# Mutating a minibinder against an adenine-specific DNA methyltransferase

Target, a site-specific DNA methyltransferase: MRYCSPLRYPGGKGCIFPFITSIFNENDLIGGAYAEPYAGGGGLALRLLYEEYISYAYINDLDPCIYAFWNSAVNMSVEFCEWIESIPVTVETWHHCKEILQNKDRATEFELGTATFFLNRTNVSGVIKGGIIGGLSQKGKYKLDARFNKEELIKRFKKIGIFRNRIIVSNKDGILFVKDLNELKENILIYLDPPYYEKGQGLYMNAYADEDHKQLSAYVTNMNTPWIISYDNHDFIKKLYSQNRKISHQLSQSTSNRTGREIFIFDNSLKYTSSIKSLKKVELITS

Starting binder, 93 residues: MTKEEFKALLKKENLTKEEQELLNNAKDAMMTDADVAAAAEKKGMTEEEFEDVFFSDEPISEEGRAYLMDAAEELSDETFDAFIESVEAAVNA

The two are predicted to dock like this:
Amino acid sequence: MRYCSPLRYPGGKGCIFPFITSIFNENDLIGGAYAEPYAGGGGLALRLLYEEYISYAYINDLDPCIYAFWNSAVNMSVEFCEWIESIPVTVETWHHCKEILQNKDRATEFELGTATFFLNRTNVSGVIKGGIIGGLSQKGKYKLDARFNKEELIKRFKKIGIFRNRIIVSNKDGILFVKDLNELKENILIYLDPPYYEKGQGLYMNAYADEDHKQLSAYVTNMNTPWIISYDNHDFIKKLYSQNRKISHQLSQSTSNRTGREIFIFDNSLKYTSSIKSLKKVELITS
Amino acid sequence: MTKEEFKALLKKENLTKEEQELLNNAKDAMMTDADVAAAAEKKGMTEEEFEDVFFSDEPISEEGRAYLMDAAEELSDETFDAFIESVEAAVNA
């Protein structure tokens, strides 16, 4: 089984890997770059890189804690591994990491990155501001180390470090990041997973106002760099992209009745008809 | 919430969005990395795939409800209280 990312990010998009790789193949994009303006857990980007579908990955997140994690994981992977080996996975360490996040202005980027990682691995669902696994008393059935296999995590960080020169990390606003990428005029596929229109479960996602969604749509629909956006299936979003081809699909393999709650919106330049065959319960959305 | 309230929630047919979110976080708090690996293998998925869907399932499946019911029935009141504290903190964050 493959875990590329050291971050726990429930509701991520790792499960769409076959779909994304098929898009790369169908559009002759293999060997170029891949960018996520709202990267979060980064697992899809890393897997595309490790499996050699892309030469470079661009990982952007506006959240300073997520950025500090990625910058440290990529550019200080050896130090990160040494930190993991030495750190006691205890409630005392957990409190210390919480203090670091509460005093960001006094932390180095590495301190912020490692504290973010620690809380991600020791909290329920990876919710940074959430609760420690097992409760503060540690009398729960599973303790804070339930998701903290040091040996396995170190392997993931070592691999990130091997690829460091092919991973570009940034801390930009998502729209600014997309603008900067478009100006590069390089062979890049941009996958956008912005904050859903209705606030959903995003561990580190910042909410967008209506105007932010409008500005994003106005820019990406007129740029030359190919893109795919995932969103919740909401009329406001569909109207913003009325001139683009859209599909609904099912992300979950559970018996859940969530069919049609997620959409992909395609840049008009992208071929996708072969690729959507890898998705479940696809329905074309007519605008 | 109490253990008995939690068990009642697991039997409730129509869950609110908040109740659904609580139960998904409860599933996460009741699994280790090894449990995830084993469950993913049994379902023929990657571990990443499993996490992406199992812990964000809406509505929660009968399998998920049964898993939590079995876990809750085995816990002492003290162990349950520590567990539910962490789950409620995740929801309220």
């Amino acid at each position: 089984m493959r875990y590329c990312s050291p971050l726990r990010y429930p509701g991520g998009k790792g499960c769409i890997f076959p779909f994304i790789t098929s898009i790369f193949n169908e559009n002759d994009l293999i060997g170029g770059a891949y960018a996520e303006p709202y990267a979060g857990g980064g697992g899809l980007a890393l897997r595309l890189l490790y499996e050699e579908y892309i030469s470079y990955a661009y990982i952007n997140d506006l959240d300073p804690c997520i950025y500090a994690f990625w910058n440290s994981a990529v550019n200080m992977s050896v130090e990160f591994c040494e930190w993991i080996e030495s750190i006691p996975v205890t409630v005392e360490t957990w409190h210390h990491c919480k203090e670091i996040l509460q005093n960001k202005d006094r932390a180095t980027e590495f301190e912020l990155g490692t504290a973010t990682f620690f809380l991600n691995r020791t909290n329920v669902s990876g919710v940074i501001k959430g609760g420690i696994i097992g409760g503060l008393s540690q009398k729960g059935k599973y303790k804070l180390d339930a998701r903290f296999n040091k040996e396995e995590l170190i392997k993931r960080f070592k691999k990130i470090g091997i690829f460091r020169n092919r991973i570009i990390v940034s801390n930009k606003d998502g729209i600014l990041f997309v603008k900067d990428l478009n100006e590069l005029k390089e062979n890049i596929l941009i996958y956008l997973d912005p904050p859903y229109y209705e606030k959903g479960q995003g561990l580190y996602m910042n909410a967008y106002a209506d105007e932010d969604h409008k500005q994003l749509s106005a820019y990406v629909t007129n740029m030359n760099t190919p893109w795919i956006i995932s969103y919740d299936n909401h009329d406001f979003i569909k109207k913003l992209y009325s001139q683009n081809r859209k599909i609904s699909h099912q992300l979950s393999q559970s018996t859940s009745n969530r069919t049609g709650r997620e959409i992909f919106i395609f840049d008009n330049s992208l071929k996708y008809t072969s690729s959507i065959k890898s998705l479940k319960k696809v329905e074309l959305i007519t605008s | 919430m109490t253990k008995e309230e939690f068990k009642a929630l697991l039997k409730k047919e129509n869950l609110t969005k908040e109740e659904q979110e609580l139960l998904n976080n409860a599933k996460d708090a009741m699994m280790t990395d090894a449990d995830v690996a084993a469950a993913a293998e049994k379902k023929g998925m990657t571990e990443e795939e499993f996490e992406d869907v199992f812990f964000s399932d809406e509505p929660i499946s009968e399998e998920g409800r049964a898993y939590l019911m079995d876990a809750a029935e085995e816990l002492s009141d003290e162990t349950f209280d520590a567990f539910i504290e962490s789950v409620e903190a995740a929801v309220n964050a």

The target's site consists mostly of loops, including Arg8–Cys15, Val124–Tyr142 and the stretch around Ser252. Binder Asp28, Asp33 and Glu51 start out salt-bridged to a cluster formed by target Arg8, Arg121 and Arg147. All structures and outcomes here are computed, with nothing measured in a lab.

## Step 1: N25F and A90S

Binder Asn25 and Ala90 both lie against target Val124, and Asn25 hydrogen-bonds to target Ser125. The model suggests that the pair raises affinity, and it becomes the running best. Phe25 covers target Val124, Ser125 and Val127, while Ser90 hydrogen-bonds to the backbone of target Val124 and Gly131. Burying the valines and satisfying exposed backbone could both help.

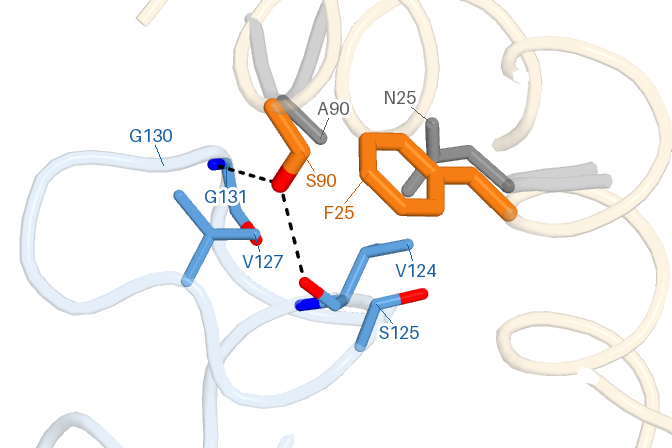
A90S and N25F near target Val124, Val127 and Gly131, with old side chains gray, new ones orange and target residues blue. Here and below, any dashes link polar atoms that lie close in one sampled model; a bond that most other predictions lack is treated as absent in the text.

## Step 2: S56G and A82S

Binder Ser56 grazes target Gly11, and Ala82 rests on target Lys139. Predicted binding improves, so both mutations are kept. Gly56 makes no lasting contact, but Ser82 hydrogen-bonds to target Ser137 and the Leu136–Ser137 backbone. A small hydroxyl again appears to suit a loop, though added flexibility at 56 may contribute.

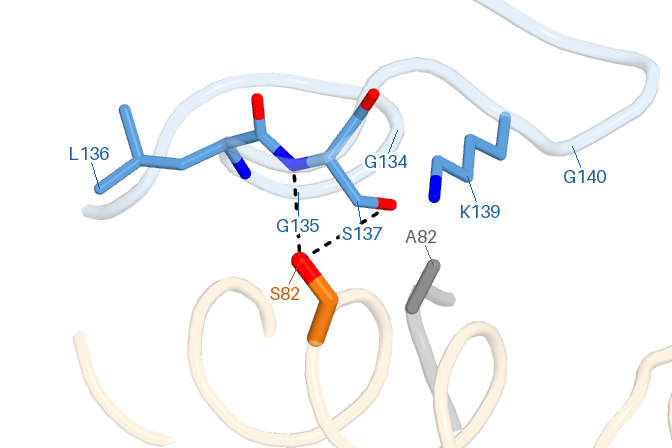
A82S beside target Leu136, Ser137 and Lys139.

## Step 3: A29L, E48F, E51D and L75V

Binder Ala29 touches target Val124, Glu48 meets Tyr3 and Gly14, Glu51 pairs with Arg8 and Arg147, and Leu75 skims Gly140. This variant is expected to bind far worse than the running best. The pose shifts: Leu29 adds target Ile133, Phe48 moves to Glu152 and Arg156, and Val75 lacks a steady partner. Asp51 keeps only target Arg147, perhaps being too short to span both arginines.

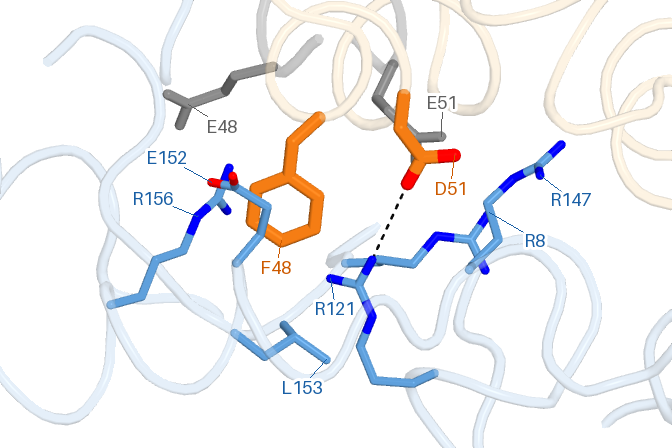
E48F and E51D near target Arg8, Arg147 and Arg156, with the old binder laid onto the new pose.

## Step 4: E48D, F55W, E58Y and S86G

Binder Glu48 contacts target Tyr3 and Gly14, Phe55 contacts Pro10 and Ser125, and Glu58 contacts Ser252. Binder Ser86 hydrogen-bonds to the target's Ile132 backbone. Modelled affinity falls. Trp55 keeps the same partners and Tyr58 reaches target Thr255 and Arg258, but Asp48 and Gly86 hardly engage. Glycine sacrifices the hydrogen bond and may also weaken its helix.

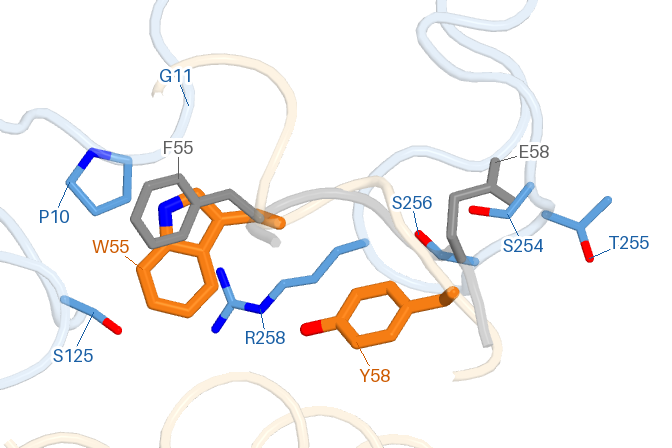
E58Y and F55W near target Pro10, Ser125, Thr255 and Arg258.

## Step 5: E58M and S86N

Binder Glu58 lies on target Ser252, and Ser86 on target Gly131 and Ile132. The computed verdict is weaker binding. Met58's backbone bonds to target Ser254, and Asn86 preserves serine's contacts. However, binder Ser82 loses its bonds to the target backbone, possibly because the larger asparagine nudges their shared helix.

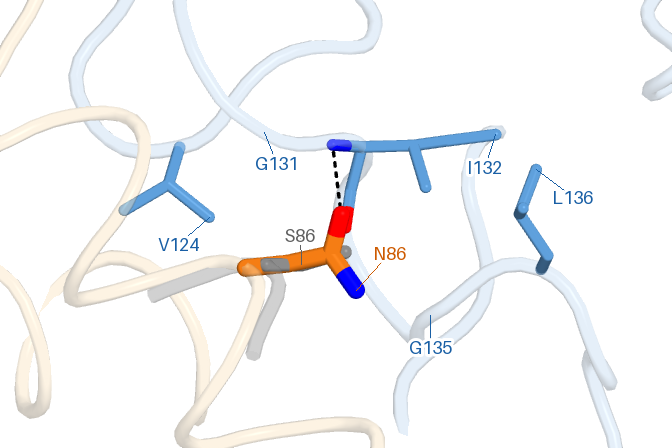
S86N beside target Gly131 and Ile132.

## Step 6: D28N and S90I

Binder Asp28 salt-bridges target Arg8 and Arg147, while Ser90 bonds to the backbone of target Val124 and Gly131. The variant is predicted to be far inferior to the running best. The model cannot place it reliably. Losing either the charge or the hydroxyl could be responsible.

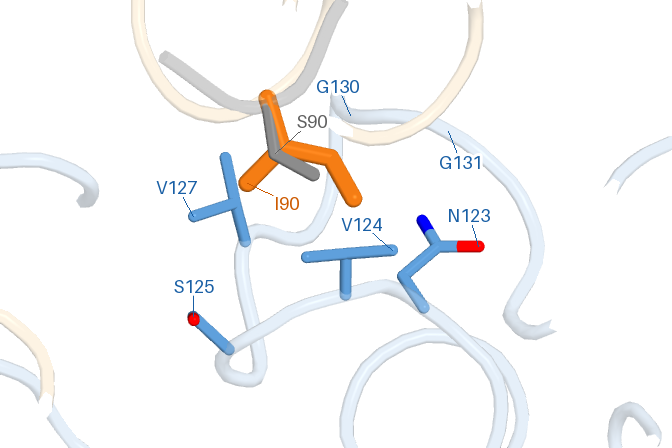
S90I near target Val124 and Gly131, with the variant laid onto the earlier pose.

## Step 7: A29V and D35E

Binder Ala29 sits against target Val124, and Asp35 brushes target Tyr142. The model suggests much lower affinity. Val29 adds target Ile133 and Glu35 hydrogen-bonds to Tyr142, yet binder Glu51 loses target Arg8. As with leucine earlier, enlarging position 29 may wedge the surfaces apart.

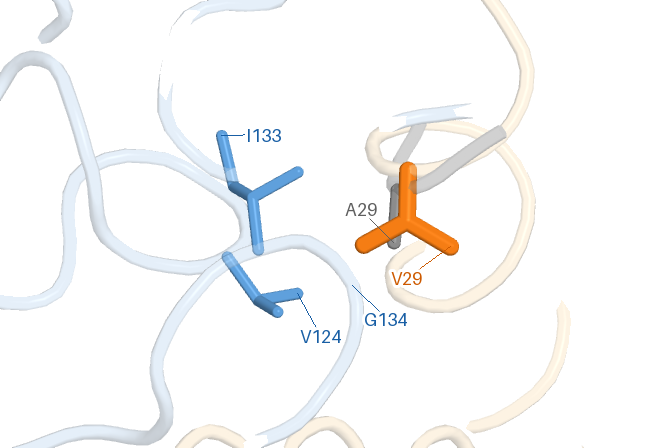
A29V beside target Val124 and Ile133.

## Step 8: E21Y and E48H

Binder Glu21 has no regular target partner, and Glu48 touches target Tyr3 and Gly14. Predicted binding holds steady, and the running best stays. Tyr21 remains unengaged and His48 keeps glutamate's contacts, so position 48 seems not to need a negative charge.

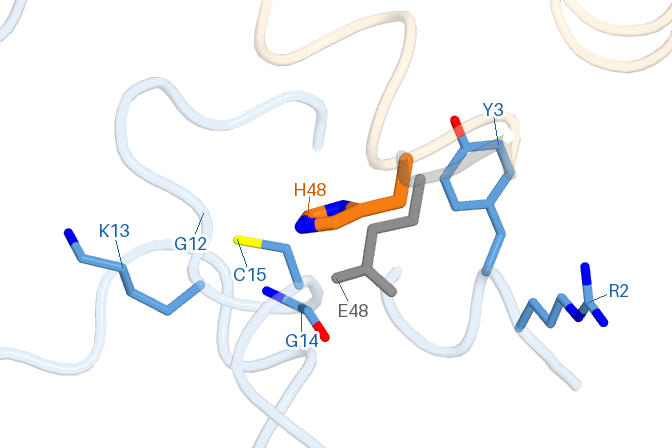
E48H beside target Tyr3 and Gly14.

## Step 9: E51Y and D57S

Binder Glu51 pairs with target Arg8 and Arg147, and Asp57 with target Arg258. Expected binding drops far below the running best. Tyr51 rests on target Pro10, and Ser57 only skims the region around target Ser252. The salt bridges at both positions vanish, a likely cost on this arginine-rich surface.

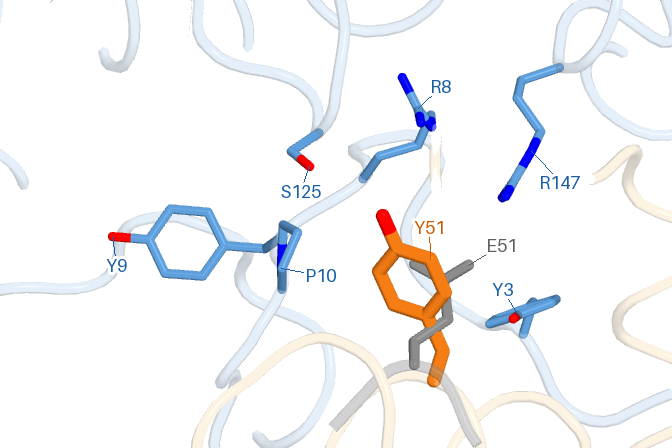
E51Y near target Arg8, Pro10 and Arg147.

## Step 10: F25Y, D52E, E58I and L75Q

Binder Phe25 covers target Val124, Ser125 and Val127, and Glu58 meets Ser252. Binder Asp52 lightly touches target Gly12 and Cys15, as Leu75 does Gly140. Modelled affinity declines. Tyr25 keeps its partners, Glu52 bonds to the target's Gly14–Cys15 backbone, Ile58's backbone bonds to target Thr259, and Gln75 is unengaged. These gains may not offset losing the binder's Glu51 link to target Arg8 and its Tyr67 link to target Tyr142.

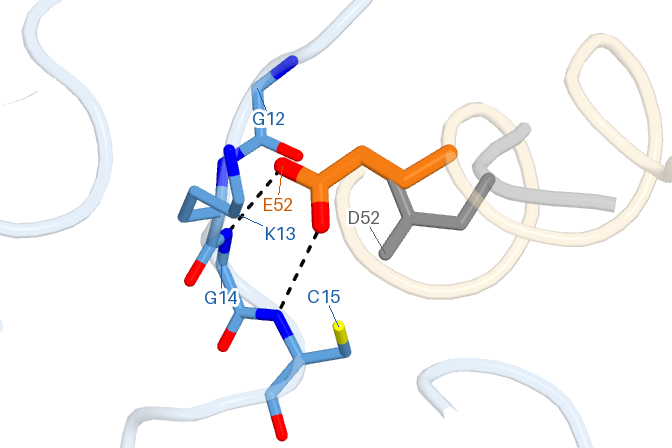
D52E beside target Gly12 through Cys15.

## Step 11: T46E and V87M

Binder Thr46 contacts target Arg2, and Val87 contacts target Val124. The predicted verdict is much weaker binding. Glu46 scarcely reaches target Arg47, Met87 stays on Val124, and binder Tyr67 loses its bond to target Tyr142. Crowding at Val124 is possible, but the contacts do not explain so large a drop.

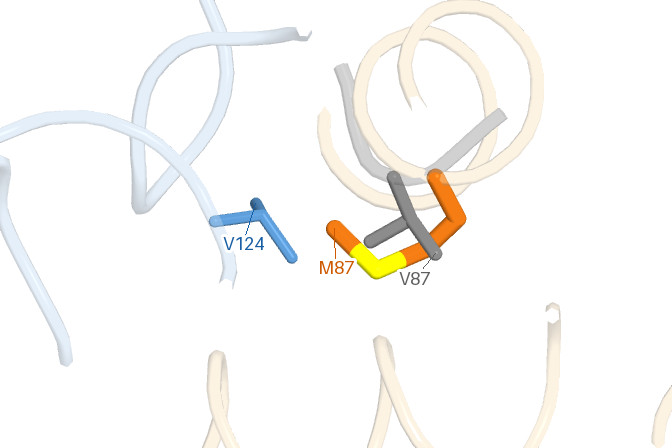
V87M against target Val124.

## Step 12: T32Y, E58Y, T79R and F83Y

Binder Thr32 touches target Tyr142 and Ala146, Glu58 touches Ser252, Thr79 touches Lys139, and Phe83 grazes Gly134 and Gly135. This set is predicted to bind far worse than the running best. Tyr32 keeps its partners, Tyr58 moves to target Gly260, Arg79 to Lys141, and Tyr83 bonds to the Lys141–Tyr142 backbone. The added bulk probably drives the accompanying pose shift, in which binder Asp33 loses target Arg121 and Ala146.

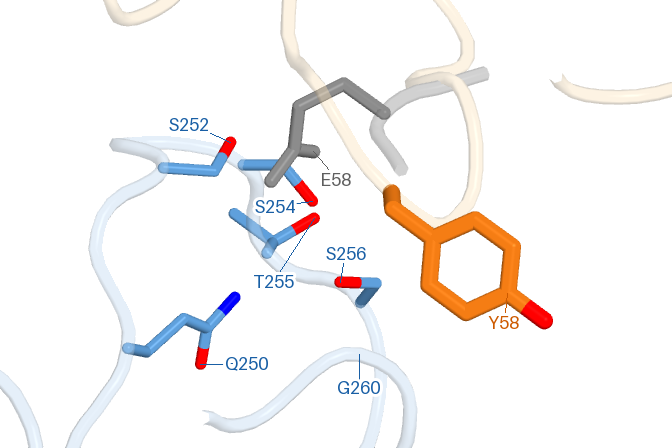
E58Y near target Ser252 and Gly260.

## Step 13: D35L and S90K

Binder Asp35 has little contact with target Tyr142, while Ser90 bonds to the backbone of target Val124 and Gly131. The model suggests a steep fall in affinity. No dependable pose emerges, as with S90I, hinting that position 90 lacks room for larger residues, although neither substitution is tested alone.

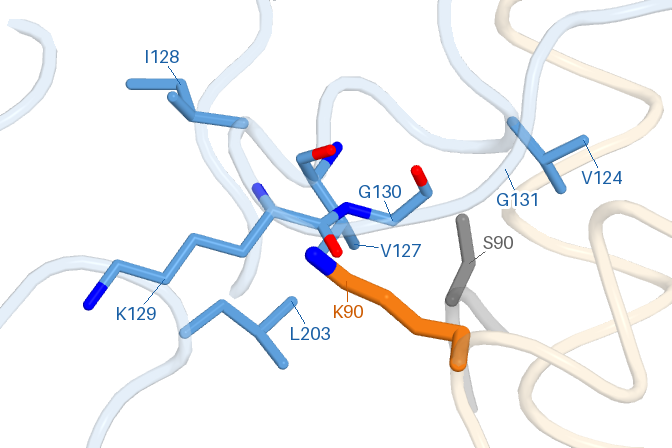
S90K near target Val124 and Gly131, with the variant laid onto the earlier pose.

## Step 14: E48D and A93L

Binder Glu48 rests on target Tyr3 and Gly14, and Ala93 on target Lys129. Computed binding worsens. Leu93 stays on Lys129, Asp48 keeps only Tyr3, and the pose shifts, separating binder Glu51 from target Arg8. Aspartate may be too short at 48, consistent with step 4.

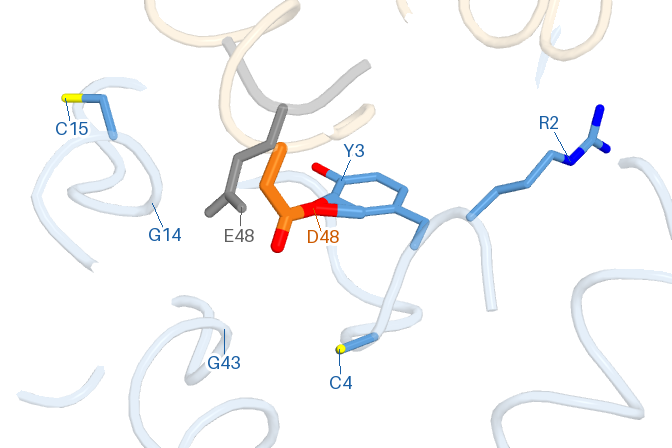
E48D near target Tyr3 and Gly14.

## Step 15: F54Y, E58K, T79V and A89I

Binder Phe54 has no stable target contact, Glu58 meets target Ser252, Thr79 meets Lys139, and Ala89 skims Lys129–Gly131. The variant is predicted to bind better and becomes the running best. Tyr54 reaches target Gln253, Val79 retains Lys139, and Ile89 covers Gly130 and Gly131. Lys58 lies along target Leu251 and Ser252 and bonds to the Gly11 backbone, unlike earlier replacements there. Bridging those loops and filling out the interface edges may share the credit.

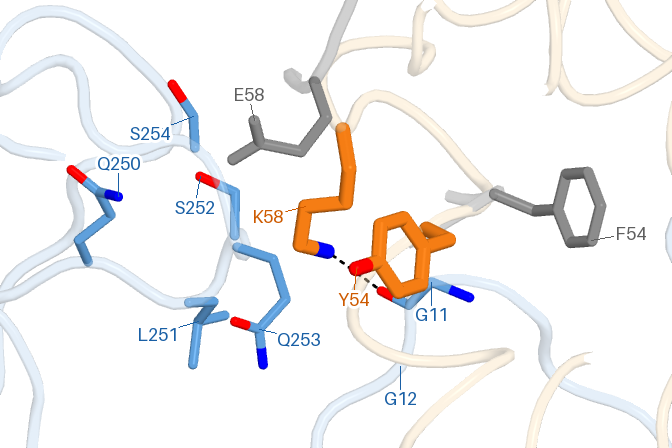
E58K and F54Y near target Gly11, Leu251, Ser252 and Gln253.

## Step 16: M30E and E47F

Binder Met30 leans on target Tyr142, and Glu47 touches target Tyr3, also bonding to it through its own backbone. Modelled affinity falls sharply. Both replacements keep their partners, but Phe47 lacks the hydrogen bond, and binder Glu51 loses its bonds to target Tyr3 and Arg8. Glutamate is also probably a poorer match than methionine for Tyr142's ring.

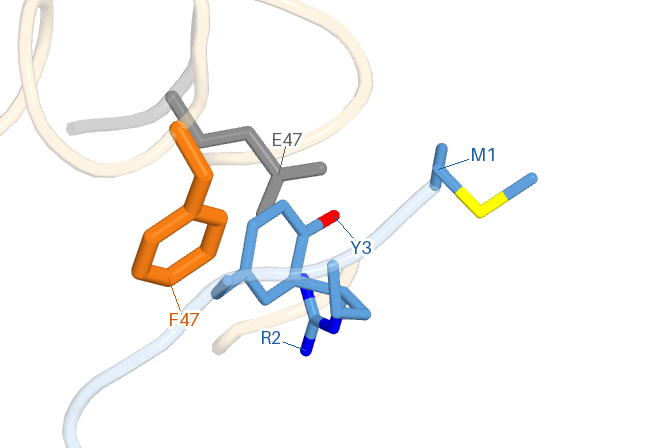
E47F beside target Met1, Arg2 and Tyr3.

## What this target wants

The overall best comes from step 15 and carries N25F, F54Y, S56G, E58K, T79V, A82S, A89I and A90S. It has a confidently modelled interface and is predicted to bind far better than the starting binder.

Final sequence: MTKEEFKALLKKENLTKEEQELLNFAKDAMMTDADVAAAAEKKGMTEEEFEDVYFGDKPISEEGRAYLMDAAEELSDEVFDSFIESVEISVNA

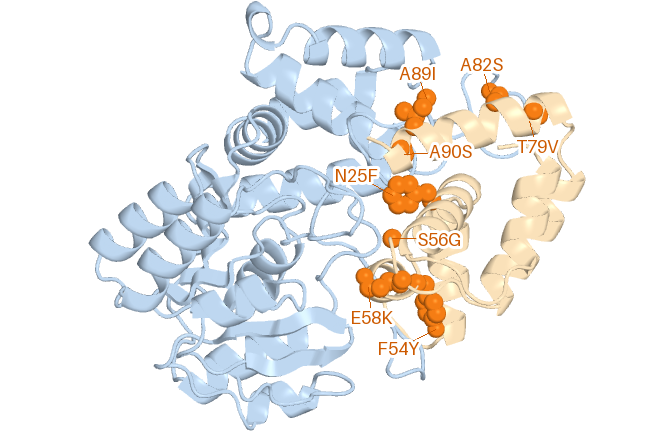
The final complex, with the target pale blue, the binder pale orange and mutated side chains as orange spheres.

Because mutations come in groups, individual preferences are inferences. The predictions favor binder Asp28, Asp33 and Glu51 against the target's Arg8, Arg121 and Arg147 cluster, and serines at binder positions 82, 86 and 90 bonding to target loop backbone. They also favor Phe25 over target Val124 and Val127, Ile89 over Gly130 and Gly131, Tyr54 beside Gln253, and Lys58 reaching Gly11.

They disfavor enlarging binder positions 29, 87 or 90 around target Val124, shortening Glu48 or Glu51, and removing acids that face arginines. New contacts tend not to pay when the binder loses its established hold on target Arg8 or Tyr142.